Designing a nanobody against thioredoxin

The target is thioredoxin from Roseiconus lacunae: MKEIGESDFQSVVLDSEGVVLVDFWATWCGPCQRQGPVIDELSTEMGKQFVFAKVDIDQHPNLAYEYGIEALPTLMVFKGGKAVEQLVGMHDADQLRKSLESAAAE

The starting nanobody, numbered sequentially like the target, is: QVQLVESGGGLVQAGGSLRLSCGASGTIIEFYNFGWYRQASGKQRELVASIAPEAPIEYADSVKGRFTISRDNAKNTVYLQMNSLKPEDTAVYYCKATRDHVFDSRYYWGQGTQVTVSS

Predicted complex (target, then binder):
């Protein structure tokens, strides 16, 4: 899972024509530590179809503010550079797979 | 709704002291992890000190022995005592509160208070 921030969010997420999952997280966040492995496994399964990235909200507070992040983890699904879904809190692999596939089918 | 308000910043000469306060409303601070962060102009925000209900107090190496974080549950306030201040301590200081739940973690920032240390 690629770690990104203010300097490369545009090119990795907003300029992408495909589907990108962005994990907004922090090192002190216990639920985030449990969410990471789930997303890492999905990225192994689906990494040819989808881009997986994460943003540390402590290193990039302005980016978190721009997207209204108030709880962690927050998982955002982008398609063609537009946010199409926001998932607050932990989600299992089946939930994330459905969201990614739904975004791709649009 | 949790709100954090920092106070106690200002202008001080090198070698001087300041005490910052972070007053909380909308919650009881006893259940929260707190950190003091600072951001100098043109730099990233960095952790200075942290205090948690069941973890050791931690300090950035640059402030160890000079700064002390503490909490007063009765006043619902977290403090940062800053001694032997240096010009490089000049920054906006922010209070942050966090709390873990089963499926997510919440976080709240204060507005910041300016600390300026002159030579």
């Amino acid at each position: 899972m690629k770690e990104i921030g203010e300097s490369d969010f545009q090119s990795v997420v907003l300029d992408s024509e495909g589907v990108v999952l962005v994990d907004f997280w922090a090192t002190w966040c216990g639920p985030c530590q449990r969410q990471g492995p789930v997303i890492d496994e999905l990225s192994t399964e689906m990494g040819k179809q989808f881009v997986f990235a994460k943003v540390d909200i402590d290193q990039h507070p302005n980016l978190a503010y721009e997207y209204g992040i108030e709880a962690l983890p927050t998982l955002m699904v982008f398609k063609g550079g537009k946010a199409v879904e926001q998932l607050v809190g932990m989600h299992d692999a089946d939930q994330l797979r459905k969201s990614l596939e739904s975004a791709a089918a649009e | 709704q949790v709100q954090l308000v920092e106070s106690g910043g200002g202008l001080v000469q090198a070698g001087g002291s300041l005490r910052l306060s972070c007053g909380a409303s909308g919650t009881i601070i006893e259940f929260y992890n707190f950190g003091w962060y600072r951001q100098a102009s043109g730099k990233q925000r960095e952790l200075v000190a942290s205090i948690a209900p069941e973890a050791p107090i931690e300090y950035a190496d640059s402030v160890k022995g000079r700064f002390t974080i503490s909490r007063d549950n009765a006043k619902n306030t977290v403090y940062l005592q800053m001694n032997s201040l240096k010009p490089e301590d000049t920054a906006v200081y922010y209070c942050k509160a966090t709390r873990d739940h089963v499926f997510d973690s919440r976080y709240y920032w204060g507005q910041g208070t300016q600390v300026t240390v002159s030579s």

All structures here, and all verdicts on whether binding rises, falls or holds, are computed rather than measured.

The starting design is the first parent, meaning the best design so far. It has no reliable pose, so the contacts of its CDR3 residues D100 and S105 are unknown. What's the likely effect of D100S+S105Y? Likely a loss in binding. The mutant's placement is also uncertain, leaving no contacts to explain the result.

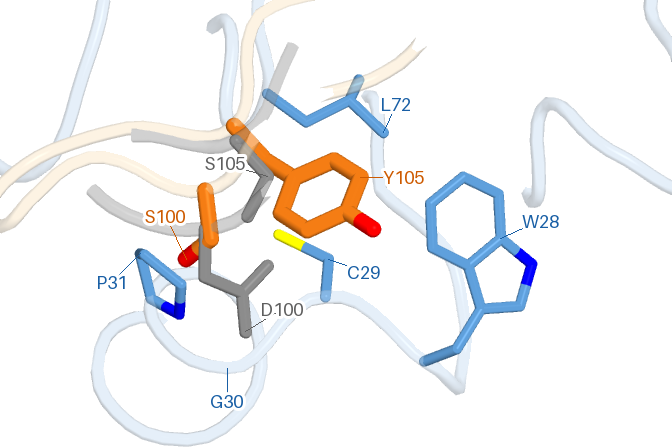
D100S+S105Y near target W28, C29, P31 and L72, with old side chains gray, new ones orange and target residues blue. Here and below, any dashes link polar atoms that lie close in one sampled model; only those that persist from model to model count as bonds in the text.

The binder's K96, D100 and Y107, all in CDR3, likewise have no known partners. In what direction, if any, would K96Y+D100Y+Y107R move predicted binding? Downward. Again no dependable pose emerges, and no single replacement can be blamed.

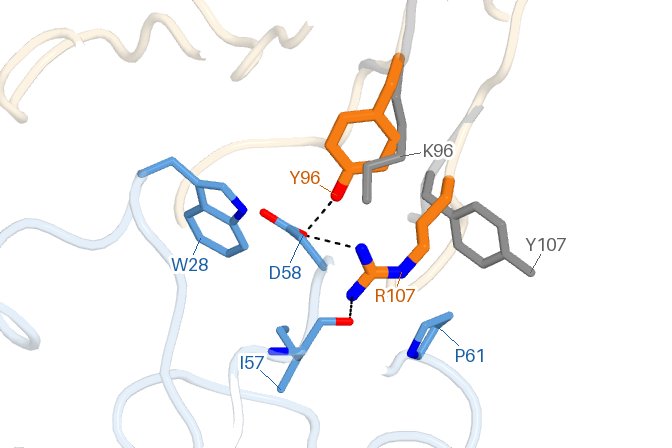
K96Y+Y107R near target W28, I57, D58 and P61, with the parent overlaid on the mutant's pose.

Contacts are also unknown for the binder's F103 and R106 in CDR3. Is F103W+R106Y predicted to sacrifice binding strength? Yes. The mutant with these larger aromatic side chains still cannot be placed reliably, and the starting design remains the parent.

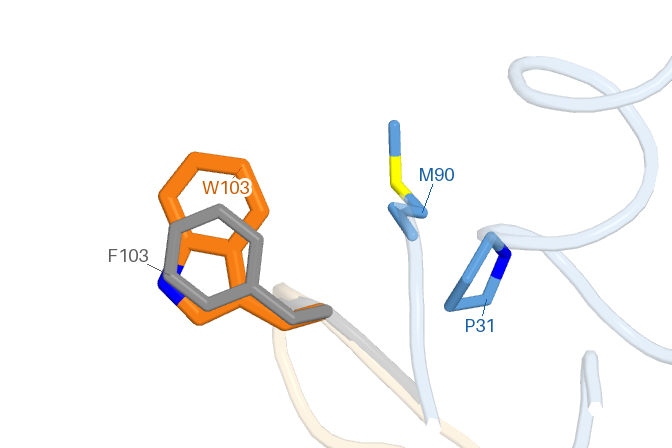
F103W near target P31 and M90.

The binder's D104 is an acidic CDR3 residue with no established contacts. Is D104L expected to make this a weaker binder? No, a stronger one, and the mutant becomes the parent. A credible pose appears, with L104 grazing target P31, A71, L72, P73, V88 and G89. That patch is largely nonpolar, so it probably accepts leucine more readily than a charge that must shed water.

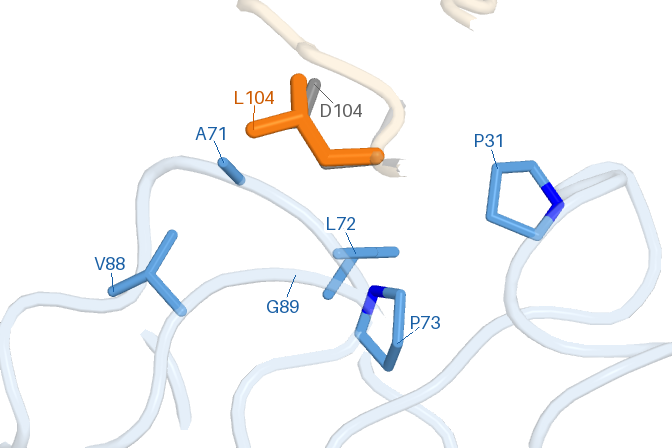
D104L among target P31, A71, L72, P73, V88 and G89.

In this parent, D100 brushes target W28 through P31, thioredoxin's active-site region, while V102 has a backbone hydrogen bond to target R34. What impact does D100I+V102I have on modelled binding strength? It decreases sharply, and the pose becomes unreliable. The old contacts do not reveal why, or which replacement matters.

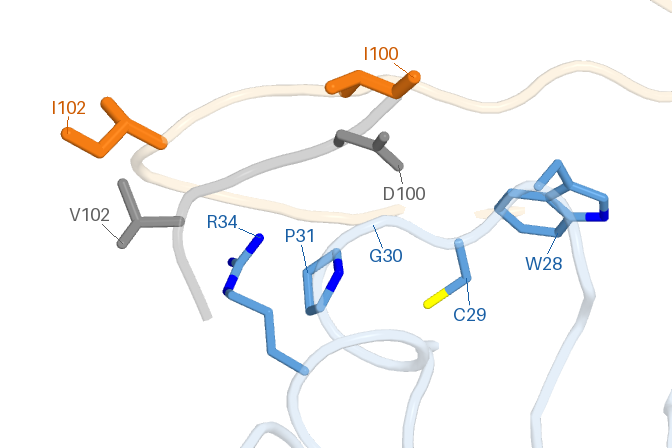
D100I+V102I near target W28, P31 and R34, overlaid on the parent's pose.

Besides D100's light contact, the binder's S105 rests on target W28 and C29 and bonds backbone to backbone with L72. Binder Y107 lies against target W28, I57, I69, E70 and L72 and hydrogen-bonds to the I69 backbone. Is D100I+S105A+Y107L predicted to be beneficial, detrimental or neutral? Neutral, so the parent stays. I100 and A105 meet target W28, A105 keeps the L72 bond, and L107 lies along target E70, A71 and L72, with a backbone bond to E70. Binder K96 and F103 lose their packing on target W28 and M90, respectively, so gains and losses may cancel.

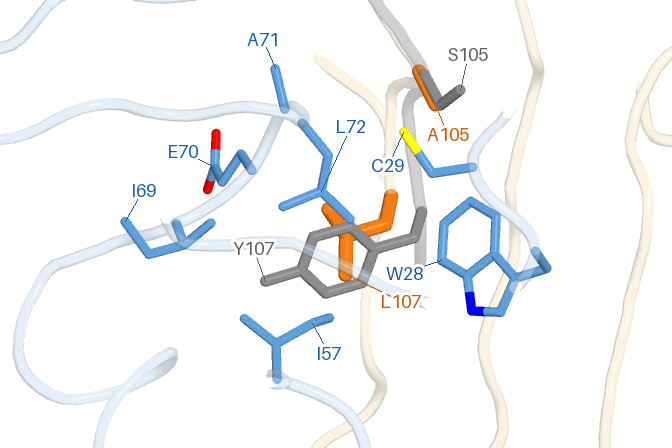
S105A+Y107L near target W28, I69, E70 and L72.

The binder's F103 leans on target M90, and their backbones share a hydrogen bond. What's the likely effect of F103D? Likely a loss in binding. No trustworthy pose remains, perhaps because this particular parent depends on the ring's contact with methionine.

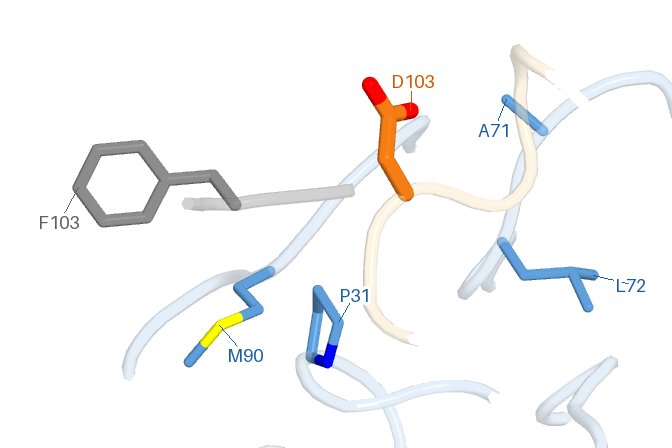
F103D near target P31, L72 and M90, overlaid on the parent's pose.

The binder's N33, in CDR1, has no steady partner, and H101 skims target P31 and R34. S105 and Y107 still sit by target W28 and L72. Which way, if any, would N33Y+H101F+S105A+Y107L move predicted binding? Upward, making this the parent. Y33 meets target W28 and hydrogen-bonds to D58, while F101 only grazes P31. A105 keeps the backbone bond to target L72, and L107 contacts W28, I69, E70 and L72, bonding to the E70 backbone. Binder K96 leaves target W28, but the framework joins in, with Y37 on target P61 and Q44 and R45 at target N62. The broader interface may explain the gain, though no one replacement can claim it.

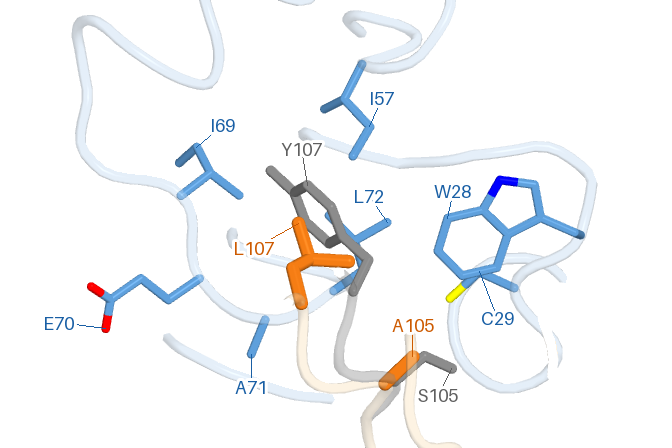
S105A+Y107L beside target W28, I69, E70 and L72.

In the new parent, F103 still has both its packing and its backbone bond with target M90. Is F103D expected to sacrifice binding strength here? No, strength is roughly preserved, and the parent stays. D103 keeps the bond without the packing, and binder R45 loses its bond to target N62. The broader interface plausibly makes the ring dispensable.

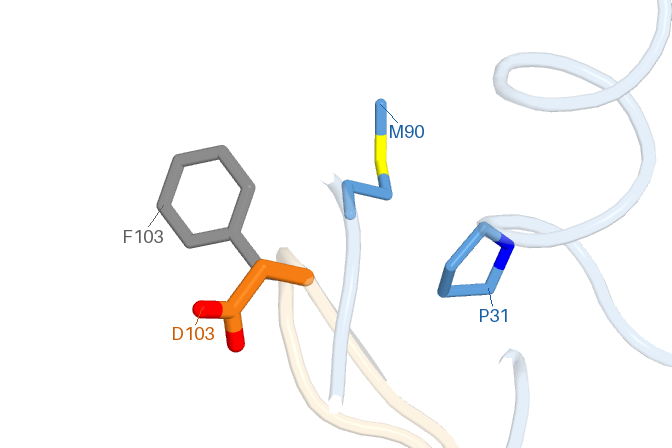
F103D beside target P31 and M90.

The binder's L104 sits against target G89, A105 bonds to the L72 backbone, and L107 nestles among target W28, I69, E70 and L72. Does L104F+A105P+L107G make a weaker binder in the model? Yes, far weaker, with no reliable pose. Proline lacks a backbone NH to donate, glycine removes the leucine's packing, and phenylalanine may crowd its site. Any of these could contribute.

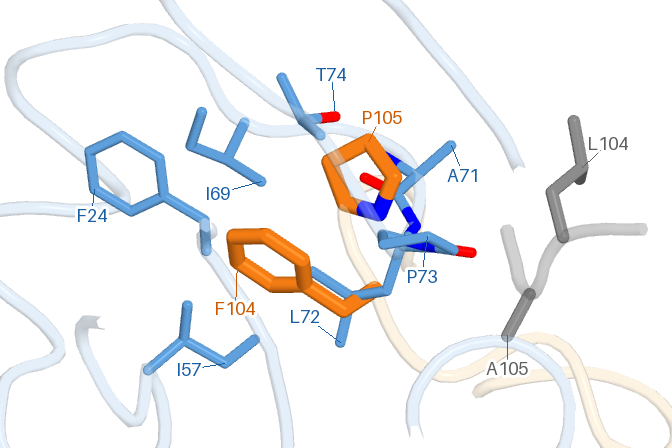
L104F+A105P near target I69, A71, L72 and P73, overlaid on the parent's pose.

The binder's L107 combines that packing with a backbone bond to target E70. What impact does L107A alone have on predicted binding strength? It decreases greatly, and the mutant cannot be placed with confidence. Alanine could make the same backbone bond, so the loss points to a need for nonpolar bulk between target W28 and L72.

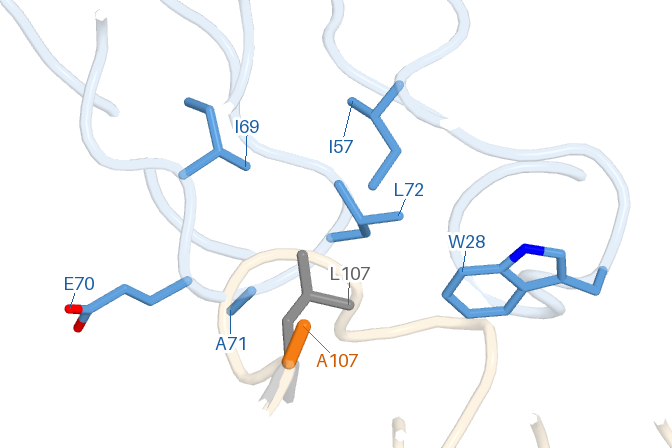
L107A near target W28, I69, E70 and L72, overlaid on the parent's pose.

The parent retains F103 against target M90. Is F103Y computed to be beneficial, detrimental or neutral? Neutral, and it is not kept. Y103 preserves both the packing and the backbone bond, and its hydroxyl appears to add nothing.

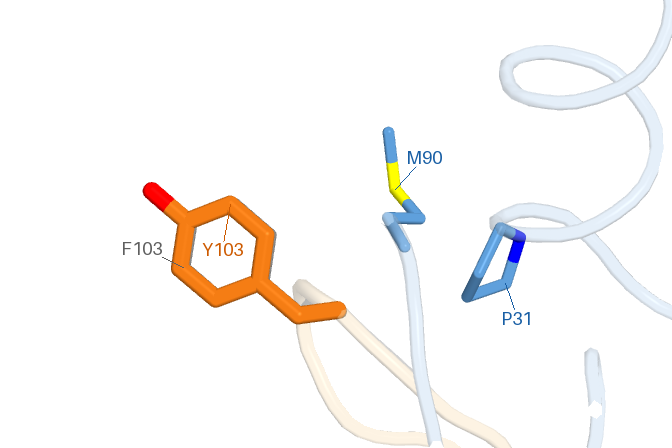
F103Y beside target P31 and M90.

The binder's A52, in CDR2, makes no steady contact, whereas T98, in CDR3, rests on target W28. What's the likely effect of A52L+T98A? Likely a gain in binding, and the mutant becomes the parent. Both L52 and A98 touch target W28, although binder Y33 loses its bond to target D58. The pair may enclose the tryptophan in a better-fitting nonpolar pocket, but their separate effects are unknown.

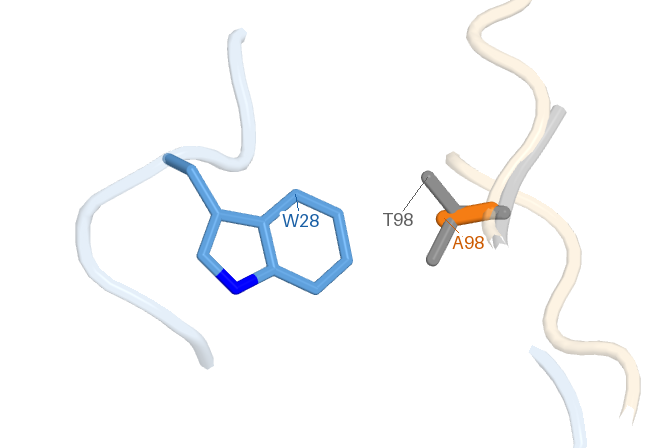
T98A beside target W28.

The binder's A55, in CDR2, has no steady partner, D100 grazes target P31, and V102 and A105 make backbone bonds to target R34 and L72. In what direction, if any, would A55G+D100F+V102R+A105S move predicted binding? Steeply downward, with no dependable pose. R102 might be repelled by target R34, or F100 might be too bulky, but the replacements cannot be disentangled.

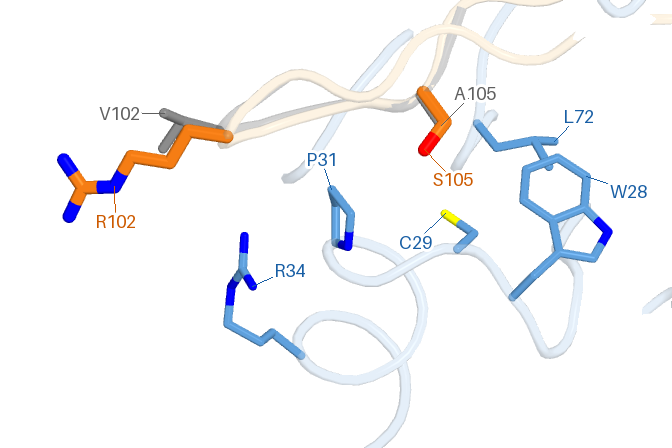
V102R+A105S near target W28, R34 and L72.

The binder's R106 only brushes target E70 and A71. Does R106V sacrifice modelled binding strength? No, strength is about the same, and the parent stays. V106 brushes the same residues, while binder L104 loses its packing on target G89. The arginine's charge seems to contribute little despite the nearby glutamate.

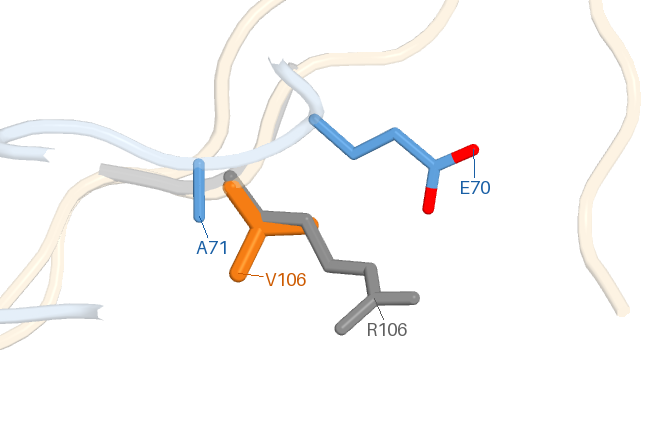
R106V beside target E70 and A71.

The parent's D100 makes only glancing contact with target P31. Is D100I alone expected to make a weaker binder? No, a stronger one, which becomes the parent. I100 now presses on target W28, whose ring probably suits a hydrocarbon better than a carboxylate. Earlier mutants containing D100I did not improve, so the benefit appears to depend on the surrounding residues.

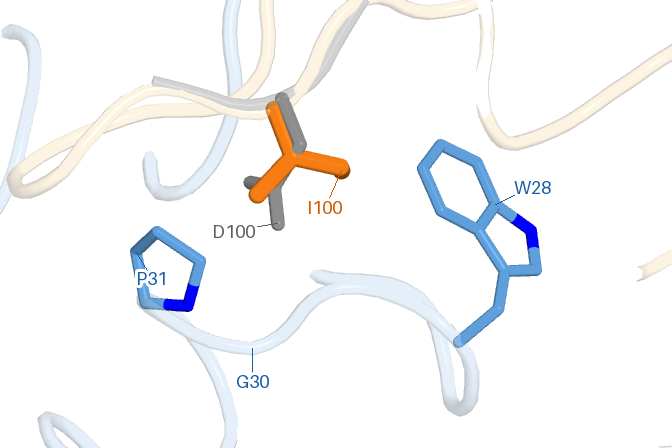
D100I near target W28, G30 and P31.

The binder's E30, in CDR1, has no steady contact, V102 has its backbone bond to target R34, and R106 skims target E70 and A71. What impact does E30V+V102I+R106V have on predicted binding strength? It increases, and this mutant becomes the parent. The three positions keep the same contact pattern, and binder L104 loses its packing on target G89, so the contacts do not explain the gain.

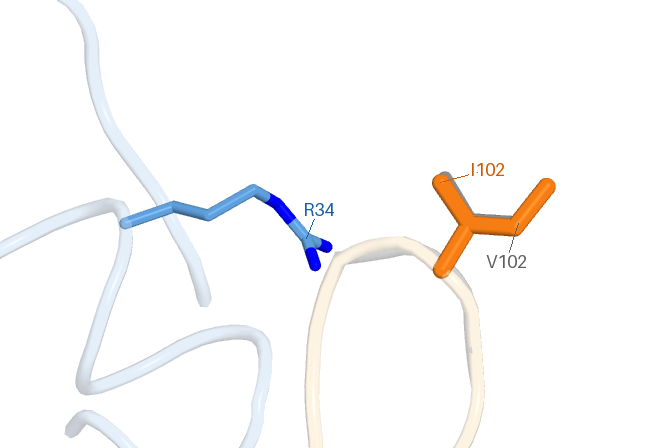
V102I beside target R34.

The binder's I100 rests on target W28. Is I100V predicted to be beneficial, detrimental or neutral? Neutral, so isoleucine stays. V100 contacts both target W28 and P31, suggesting that either branched nonpolar side chain serves here.

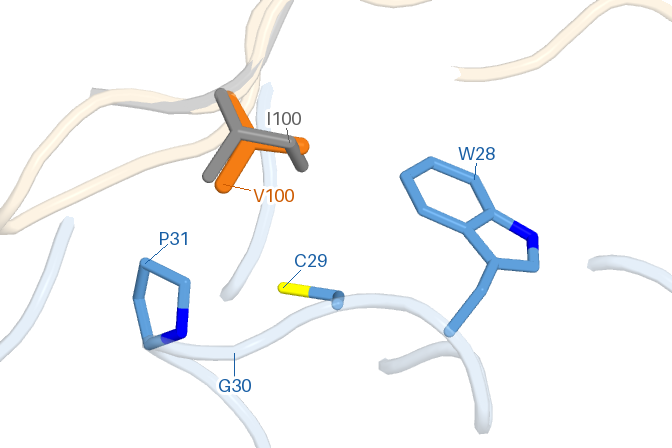
I100V near target W28, C29, G30 and P31.

The binder's L52 and A98 both touch target W28, F101 grazes P31, and I102 has the backbone bond to R34. What's the likely effect of L52I+A98L+F101Q+I102V? Likely a large loss in binding, with no reliable pose. Earlier parents tolerated valine at 102, so suspicion falls more on crowding around target W28 or on the polar Q101, though neither is tested alone.

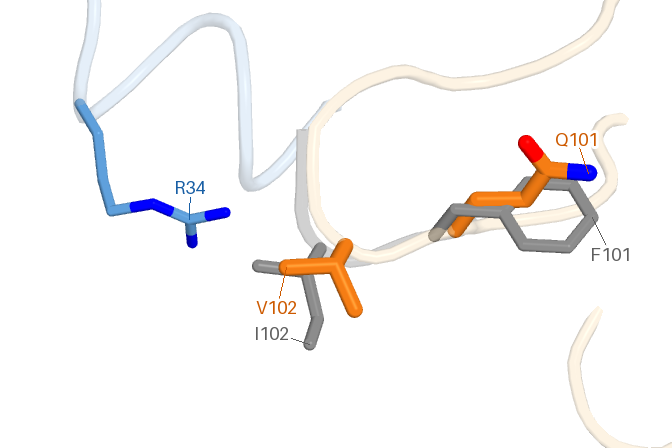
F101Q+I102V near target R34.

The best design overall is the parent formed by E30V+V102I+R106V, which also carries N33Y+A52L+T98A+D100I+H101F+D104L+S105A+Y107L. It has a confidently modelled interface and far better predicted binding than the start. Its sequence is: QVQLVESGGGLVQAGGSLRLSCGASGTIIVFYYFGWYRQASGKQRELVASILPEAPIEYADSVKGRFTISRDNAKNTVYLQMNSLKPEDTAVYYCKAARIFIFLAVLYWGQGTQVTVSS

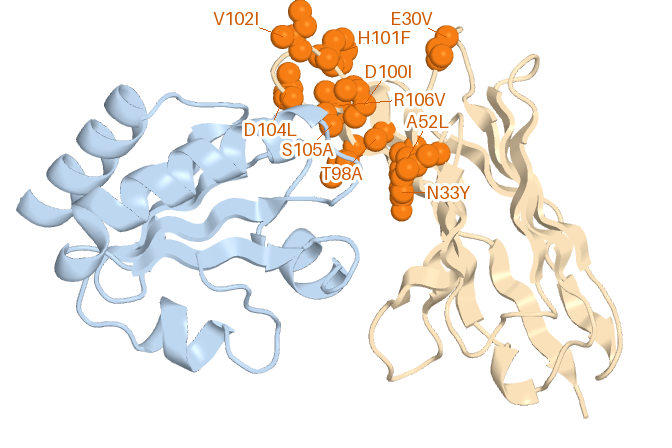
The whole final complex, with the target pale blue, the binder pale orange and side chains that differ from the start as orange spheres.

Against this target, the predictions favor surrounding its W28 with aromatic and aliphatic side chains, supplied by binder Y33, L52, A98, I100, A105 and L107. Position 107 needs bulk such as leucine, position 100 takes isoleucine or valine, and small alanines fit at 98 and 105. Leucine is preferred to aspartate at 104, although its direct contact is not prominent in the final model.

The predictions also favor preserving the backbone hydrogen bonds from binder 102, 103, 105 and 107 to target R34, M90, L72 and E70, respectively. Binder Y37 and K96 give target D58 a hydrogen bond and a salt bridge, while framework Y37 and Q44 rest on target P61 and N62. Binder positions 103 and 106 are forgiving once the interface is broad. The clearest thing to avoid is shrinking 107 to alanine. Proline at 105, arginine at 102 and leucine at 98 also warrant caution, although each fared badly only alongside other replacements.